Mutating an antibody against a DUF4145 protein

Our target is a DUF4145 domain-containing protein from Lactobacillales, possibly just one domain of it. The starting antibody Fv sits on a polar site that mixes acidic loops with lysine-bearing helices.

Target: LEQIAGVGYRKALEFLIKDYAISKNSEDEDKIKKMVLGKTIENYLNDFPKLQRLAKAATWIGNDETHYVRRHTNKDVHDMDAFIKSAAQFIAADYDADLADQFINGNNFMPTTN

Starting Fv: VH: EVQLQQSGAELVRAGSSVKMSCKASGYTITSYRMNWVKQRPGQGLEWIGYINPRYDSVKYNEKFKGKTTLTVDKSSSTAYMQLRSLTSEDSAVYFCARKDGPFRPGYFDYWGQGTTLTVSS VL: DISMTQGTSSLSARLGDRVTISCRASQDIDDDLNWYQQKPDGTVSLLIYYASKLASGVPSRFSGSGSGTDYSLTISTLEQEDIATYFCQQSDSYPLTFGGGTKLEIK

Predicted starting complex, target first:
């Protein structure tokens, strides 16, 4: 049961990170889809060190076949879920920051959201 | 036309610091990372690191961590590299170079003309 | 760190010759291999990116090939202006690393 939940979280993390990387690098879509997730984290998230650390931590828990991390750090699938949710919040905030930057620099107004 | 204009040659004493500049024109500086590369006489090229002006983020080659500080002034479209605790090993030509692509490691499509640094005893 | 080896540090050839410069990576770099030209005056410019793609404005006599760990830059018909030092660079992984360079001279 916990093993099944861990598989689901790993797939969710992969979709989240790869979709974000593709959204910022659309010409790399085919390369990112084939890429090992760990390499996507290392190559595409260097400008976002906190997001990169969250993604690495979640990956490490999801790959904990021997339960070494669980036994020595008390981290499990519930902590993986929290890291994934934090990563998702970071990505949403980055998107919102880009919209805010467009407003400031272009003096643009978004009437449909006001 | 993209241009990267670097500051002039420097002659400095060992133990001091130096700050050199790279002025970008012909593009929006916040759209690209600015990289720095070291070339010692008769030796190859070494990647020092980059600054991404959009996110105010830096990444250093571990070899240059502690030696180097990368900064940018967005209002003047100028990137800076400071080297400290200079030794003769720091005597080199230093290039700034623009990286293509937003986030992944990539290639350098435009290079500055280089700044020659000579460190004297 | 991925080390990049250019097996020849200096190469002499005649005008009109076909010239090939090799570059080997210490591990598979999945075609993330770029070539730069440094003219005698120190000016550096991009020639080839992603192993085989020709940069804008670069003459068609330049081409890149290879895969995995082994890559080559070819000049089909050597011209006087091709006197330069050629560097490969991997962009597969940080830190970005360069080959030692191959200085090309005319006989």
């Amino acid at each position: 049961l916990e093993q099944i939940a861990g598989v689901g979280y790993r797939k969710a993390l992969e979709f989240l990170i790869k979709d974000y990387a593709i959204s910022k690098n659309s010409e790399d879509e085919d390369k990112i889809k084939k890429m090992v997730l760990g390499k996507t984290i290392e190559n595409y998230l260097n400008d976002f060190p906190k997001l990169q650390r969250l993604a690495k931590a979640a990956t490490w828990i999801g790959n904990d076949e021997t339960h070494y991390v669980r036994r020595h750090t008390n981290k499990d699938v519930h902590d993986m879920d929290a890291f994934i949710k934090s990563a998702a919040q970071f990505i949403a905030a980055d998107y919102d920051a880009d919209l805010a930057d467009q407003f400031i620099n272009g003096n643009n107004f978004m009437p449909t959201t006001n | 036309e993209v241009q990267l204009q670097q500051s002039g040659a420097e002659l400095v004493r060992a133990g001091s610091s130096v700050k050199m500049s790279c002025k970008a024109s012909g593009y929006t500086i916040t759209s690209y990372r600015m990289n720095w590369v070291k070339q010692r006489p008769g030796q190859g090229l070494e990647w020092i690191g980059y600054i991404n002006p959009r996110y105010d983020s830096v990444k250093y080659n571990e070899k240059f961590k502690g030696k180097t500080t990368l900064t940018v002034d967005k209002s003047s479209s100028t990137a800076y590299m400071q080297l400290r605790s200079l030794t003769s090993e720091d005597s080199a030509v230093y290039f700034c170079a623009r990286k293509d692509g937003p986030f992944r490691p990539g290639y350098f499509d435009y290079w500055g003309q280089g700044t020659t640094l000579t460190v004297s005893s | 760190d991925i080390s990049m080896t250019q097996g020849t540090s200096s190469l002499s050839a005649r005008l009109g010759d076909r010239v090939t410069i090799s570059c080997r990576a210490s591990q598979d770099i999945d075609d993330d291999l770029n070539w730069y030209q440094q003219k005698p005056d120190g000016t550096v410019s991009l020639l080839i990116y992603y192993a085989s793609k020709l940069a804008s404005g670069v003459p068609s006599r330049f081409s890149g090939s290879g895969s995995g760990t082994d890559y080559s830059l070819t000049i089909s018909t050597l011209e006087q202006e091709d006197i330069a030092t050629y560097f490969c660079q991997q962009s597969d992984s940080y830190p970005l690393t360069f080959g030692g360079g191959t200085k090309l001279e005319i006989k």

H: and L: mark heavy- and light-chain residues, numbered sequentially along each chain; unprefixed residues are the target's. The heavy chain surrounds D47 and reaches D28, while the light chain faces K31 and K39. Every structure and outcome we discuss is computed, and none is measured. Each trial is compared with the reference, the best design so far.

Trial 1. We begin with H:Y50F + H:N52R in CDR-H2, where both original residues hydrogen-bond to D47 and lie against it. Predicted binding is sharply reduced. No reliable pose emerges. Phenylalanine lacks the hydroxyl and arginine is much longer than asparagine, so either could disturb the fit around D47.

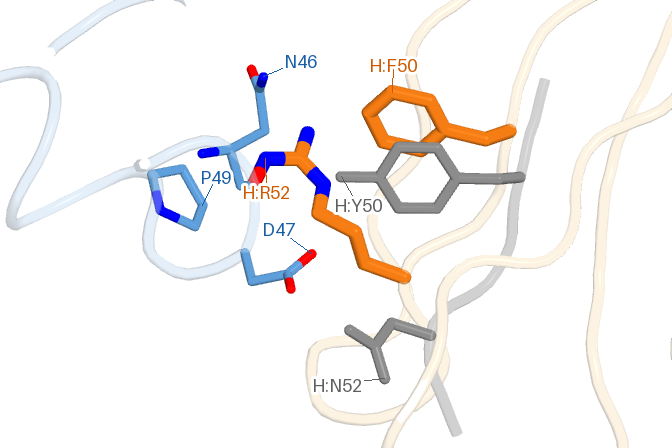
H:Y50F + H:N52R near N46, D47 and P49, with old side chains gray, new ones orange and target residues blue. Here and below, any dashes link polar atoms that lie close in one sampled model; the text follows the consensus of the predictions, so the two can differ.

Trial 2. Next is H:P102Q + H:R104Y in CDR-H3. The proline rests on N25; the arginine forms a salt bridge with D28 and touches Y44. This design ranks far lower. Its placement is uncertain, though losing the charge that pairs with D28 may contribute.

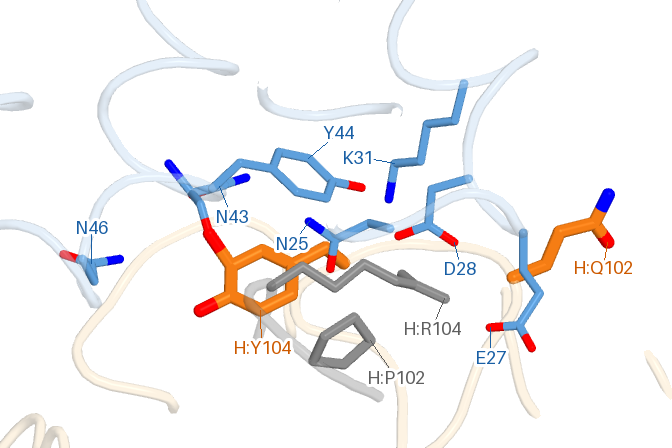
H:P102Q + H:R104Y near N25, D28 and Y44.

Trial 3. H:S57M + H:R104V replaces a CDR-H2 serine hydrogen-bonded to D47 and the same D28-binding arginine. We expect a much weaker binder. The model settles on no pose, plausibly because neither hydrophobic side chain can satisfy a carboxylate.

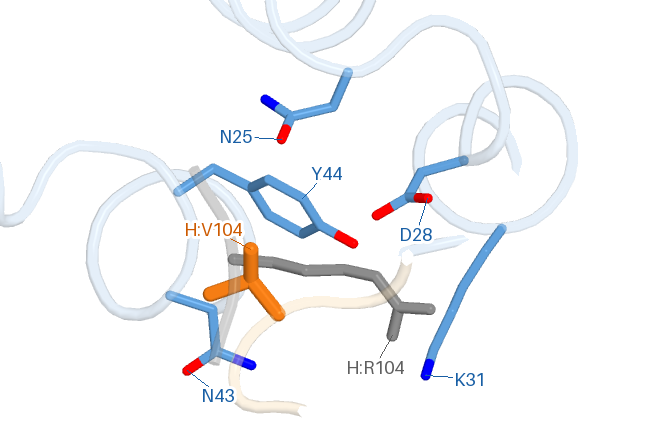
H:R104V near D28, K31 and Y44.

Trial 4. H:Y55F + L:D92N alters a CDR-H2 ring lying against D47 and F48, and a CDR-L3 aspartate that pairs with K39 and bonds through its backbone to N43. The pair is expected to hurt. The ring's contacts and the backbone bond survive, but the K39 salt bridge becomes a hydrogen bond, and H:F103 leaves Y44. New bonds from L:D30 to K31 and L:S93 to K39 apparently do not compensate.

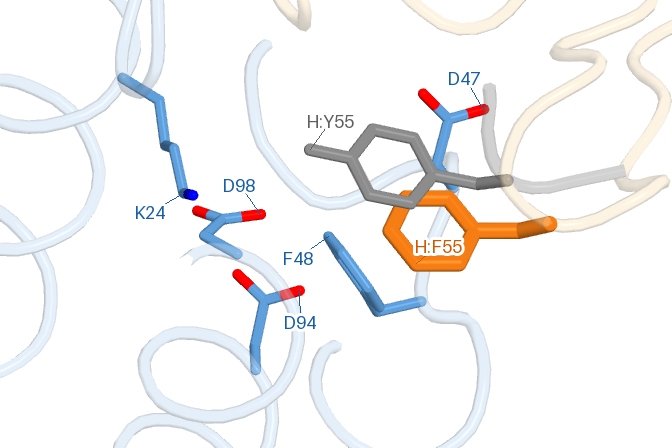
H:Y55F near D47 and F48.

Trial 5. H:P102G + H:P105L replaces CDR-H3 prolines that touch N25 and N43, respectively. Predicted binding is improved, and this becomes the reference. The pose shifts: leucine still meets N43, glycine makes little contact, and CDR-H1 engages the target's C-terminal tail, with H:T30 bonding to T113 and H:S31 and H:Y32 meeting N114. The H:R54 salt bridge to D98 goes, as does H:Y50's packing on D47. Removing the rigid prolines may let the loop settle differently, though we cannot credit either mutation alone.

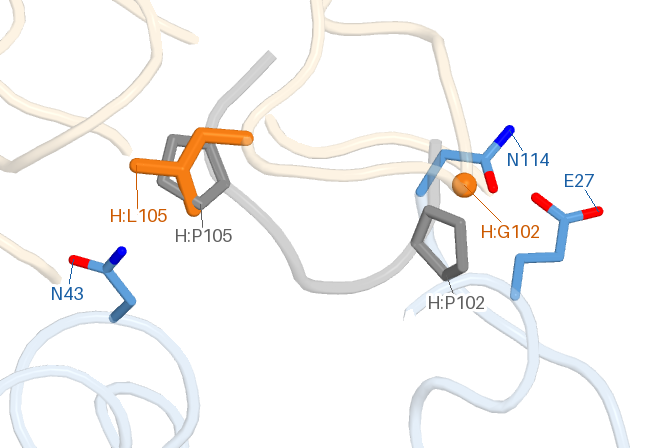
H:P102G + H:P105L near E27, N43 and N114, with the old binder laid onto the new pose.

Trial 6. Now we try H:K59Q + H:R104K. The CDR-H2 lysine hydrogen-bonds to N46; the arginine now bonds through its backbone to D28 and lies against the like-charged K31. The result is far inferior by the score. With no dependable pose the cause is unclear, but keeping a positive charge at H:104 does not suffice here.

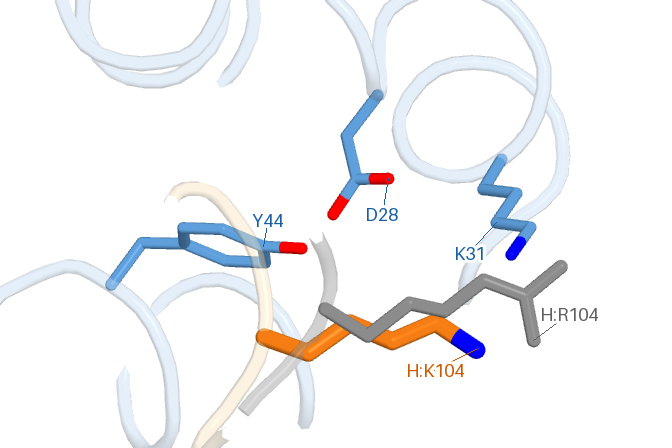
H:R104K near D28, K31 and Y44.

Trial 7. H:F103L + H:R104K changes the CDR-H3 ring that rests on E27, along with that arginine. Predicted binding falls steeply. Leucine touches D28 instead, while lysine keeps the backbone bond but loses the packing on K31. The broad, flat ring and guanidinium may fit this surface better.

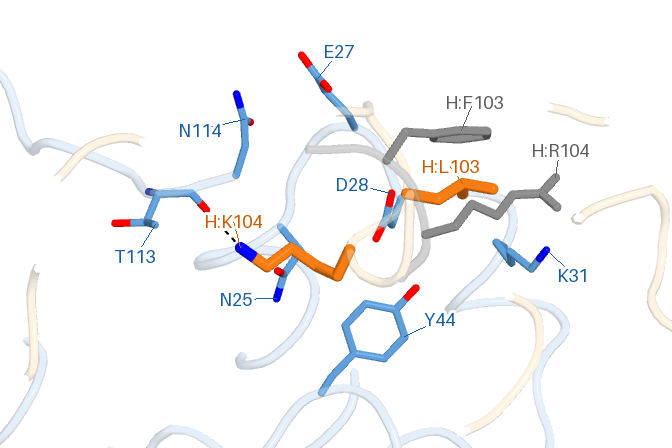
H:F103L + H:R104K near E27, D28 and K31.

Trial 8. H:F103L + L:D30T changes that ring and a CDR-L1 aspartate salt-bridged to K31. This is expected to hurt badly. Threonine hydrogen-bonds to K31 without balancing its charge. The pose shifts, with leucine against K24, N25 and F48, and H:R104 paired with D28, much as at the start. H:T30, H:S31 and H:Y32 release the tail, a likely part of the cost.

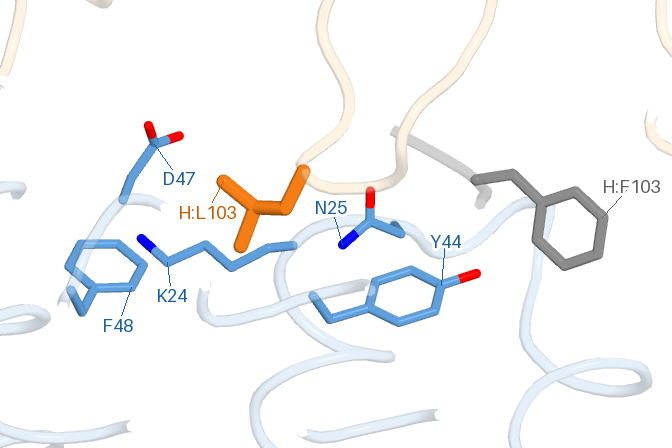
H:F103L near K24, N25 and F48, with the old binder laid onto the new pose.

Trial 9. H:G102T + L:S93Q changes two residues with little contact: glycine grazes E27, D28 and N114, and the CDR-L3 serine grazes K39 and N43. We expect a stronger binder, and it becomes the reference. Threonine hydrogen-bonds to E27, and new backbone bonds join H:F103 to E27 and L:Y94 to N43. Glutamine remains peripheral. A small hydroxyl suits a glutamate partner, which could explain the gain, but the mutations are not tested separately.

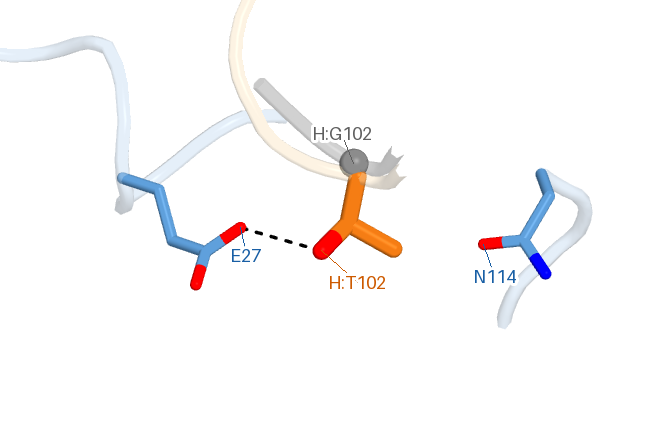
H:G102T near E27 and N114.

Trial 10. In H:R104K + L:D92Y, the arginine being replaced meets D28 and K31, while the aspartate now pairs with both K31 and K39. The design ranks far lower. No pose is trustworthy; a bulky neutral ring probably serves those lysines poorly.

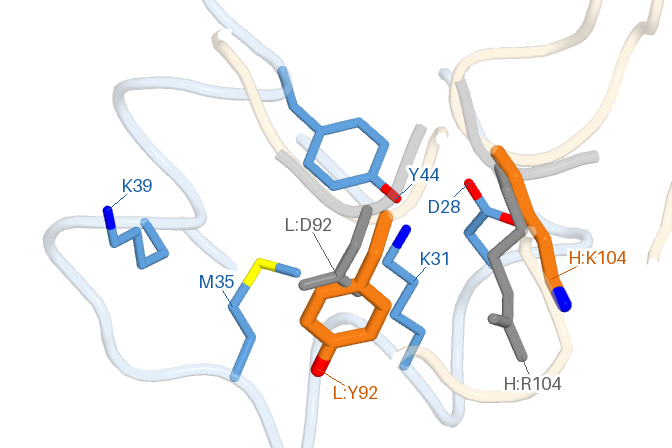
H:R104K + L:D92Y near D28, K31 and K39.

Trial 11. L:D30T + L:D92Y replaces two aspartates, both paired with K31 and the second also with K39. Predicted binding is greatly reduced. The model cannot place the antibody confidently, consistent with these lysines needing acidic partners.

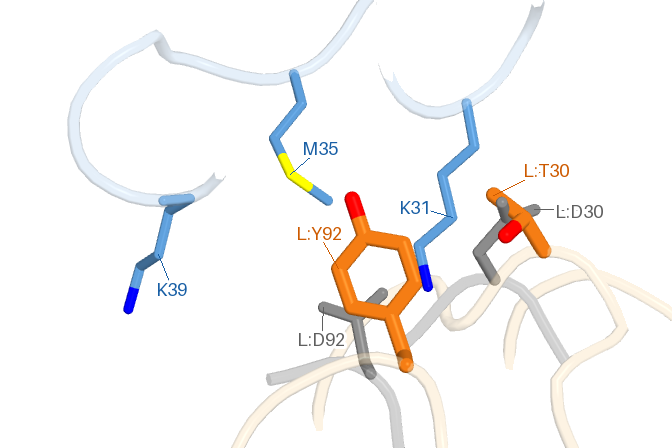
L:D30T + L:D92Y near K31, M35 and K39.

Trial 12. H:D100T + L:D92Y changes a CDR-H3 aspartate hydrogen-bonded to N114, plus the partner of K31 and K39. A much weaker binder is expected. Threonine only brushes N114, tyrosine only brushes M35 and N43, and H:F103 loses its backbone bond to E27. Polar anchors vanish on both chains, so either mutation could be responsible.

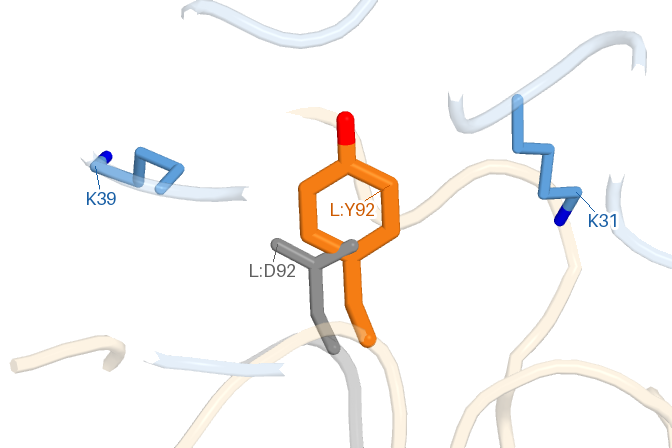
L:D92Y near K31 and K39.

Trial 13. H:D100L + H:F103L replaces the same N114 partner and the residue that holds E27 by ring and backbone. It is far inferior by the score. H:L100 finds no steady contact, and H:L103 touches E27 without the backbone bond. H:Y50 gains a bond to D47, but H:T30, H:S31 and H:Y32 lose the tail, which the aspartate may help position.

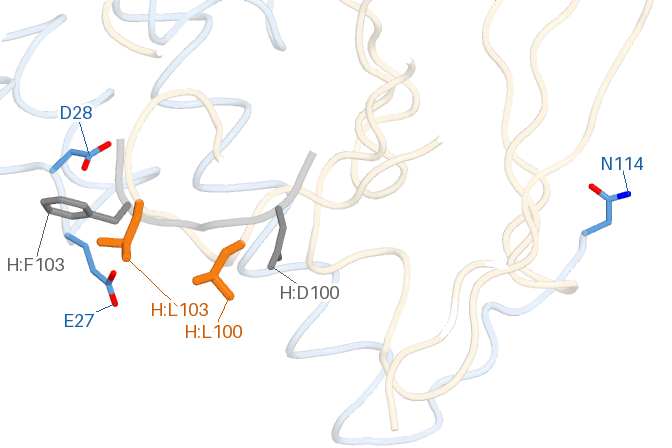
H:D100L + H:F103L near E27, D28 and N114.

Trial 14. H:R33G + H:R104I replaces a CDR-H1 arginine that pairs with D47 and bonds to the backbone of T113 and N114, and the arginine beside D28 and K31. Predicted binding drops heavily. Isoleucine preserves the D28 bond and K31 packing, but glycine scarcely reaches N114, and its three preceding neighbors lose the tail. This suggests that H:R33 ties the tail and the D47 loop together.

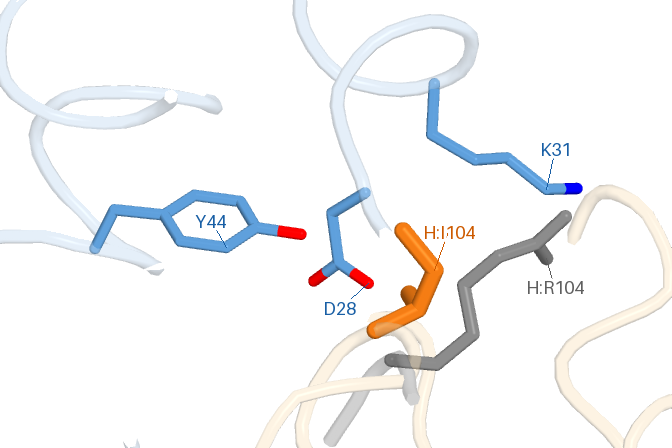
H:R104I near D28, K31 and Y44.

Trial 15. H:R104N + L:D92E changes the arginine at D28 and K31, and the aspartate between K31 and K39. The design ranks lower. Asparagine touches K31 and bonds to N43 but loses D28; glutamate keeps K39 and N43 but loses K31. H:F103 also leaves E27, and H:K59 loses a salt bridge to E42. Side-chain length, as well as charge, may matter at L:92.

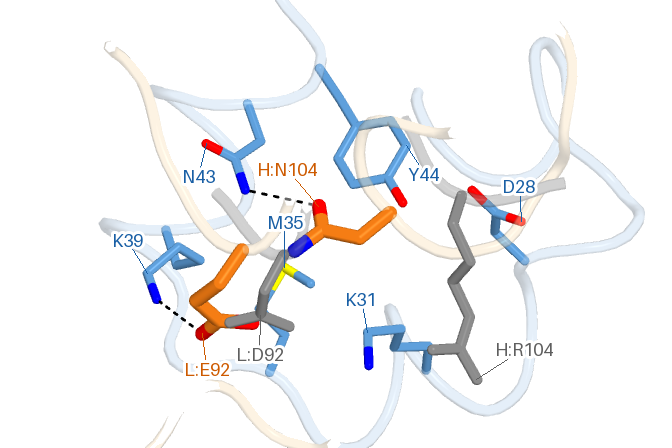
H:R104N + L:D92E near D28, K31, K39 and N43.

The best design is therefore that of trial 9, carrying H:P102T + H:P105L + L:S93Q relative to the start. It ranks far higher than the start, with a moderately confident predicted interface.

Final Fv: VH: EVQLQQSGAELVRAGSSVKMSCKASGYTITSYRMNWVKQRPGQGLEWIGYINPRYDSVKYNEKFKGKTTLTVDKSSSTAYMQLRSLTSEDSAVYFCARKDGTFRLGYFDYWGQGTTLTVSS VL: DISMTQGTSSLSARLGDRVTISCRASQDIDDDLNWYQQKPDGTVSLLIYYASKLASGVPSRFSGSGSGTDYSLTISTLEQEDIATYFCQQSDQYPLTFGGGTKLEIK

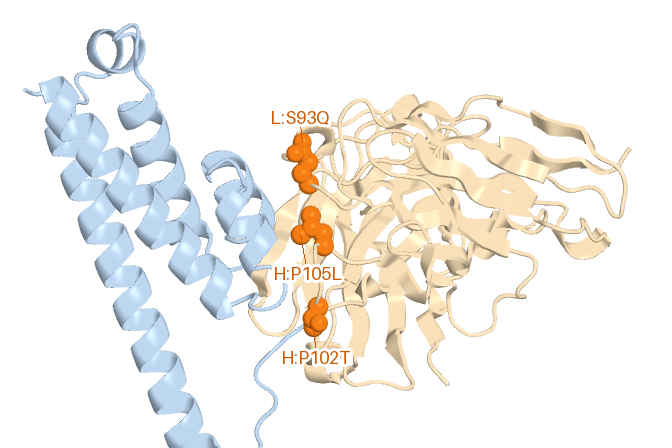
The whole final complex, with the target pale blue, the binder pale orange and side chains that differ from the start as orange spheres.

So what does this target want? The predictions favor acids at L:30, L:32 and L:92 facing K31 and K39, preferably aspartate at L:92. Around D47 they favor arginine at H:33 and small hydrogen-bond donors at H:52 and H:57. The tail is held by CDR-H1 and aspartate at H:100. In CDR-H3, they favor threonine at H:102 and phenylalanine at H:103 against E27, arginine at H:104, and leucine at H:105 against N43.

They argue against neutralizing the light-chain acids, putting hydrophobic side chains in place of polar anchors, or releasing the tail. Every design that replaces H:R104 ranks lower, despite that residue's like-charged neighbor K31. Since all mutations come in pairs, each single-position preference remains an inference.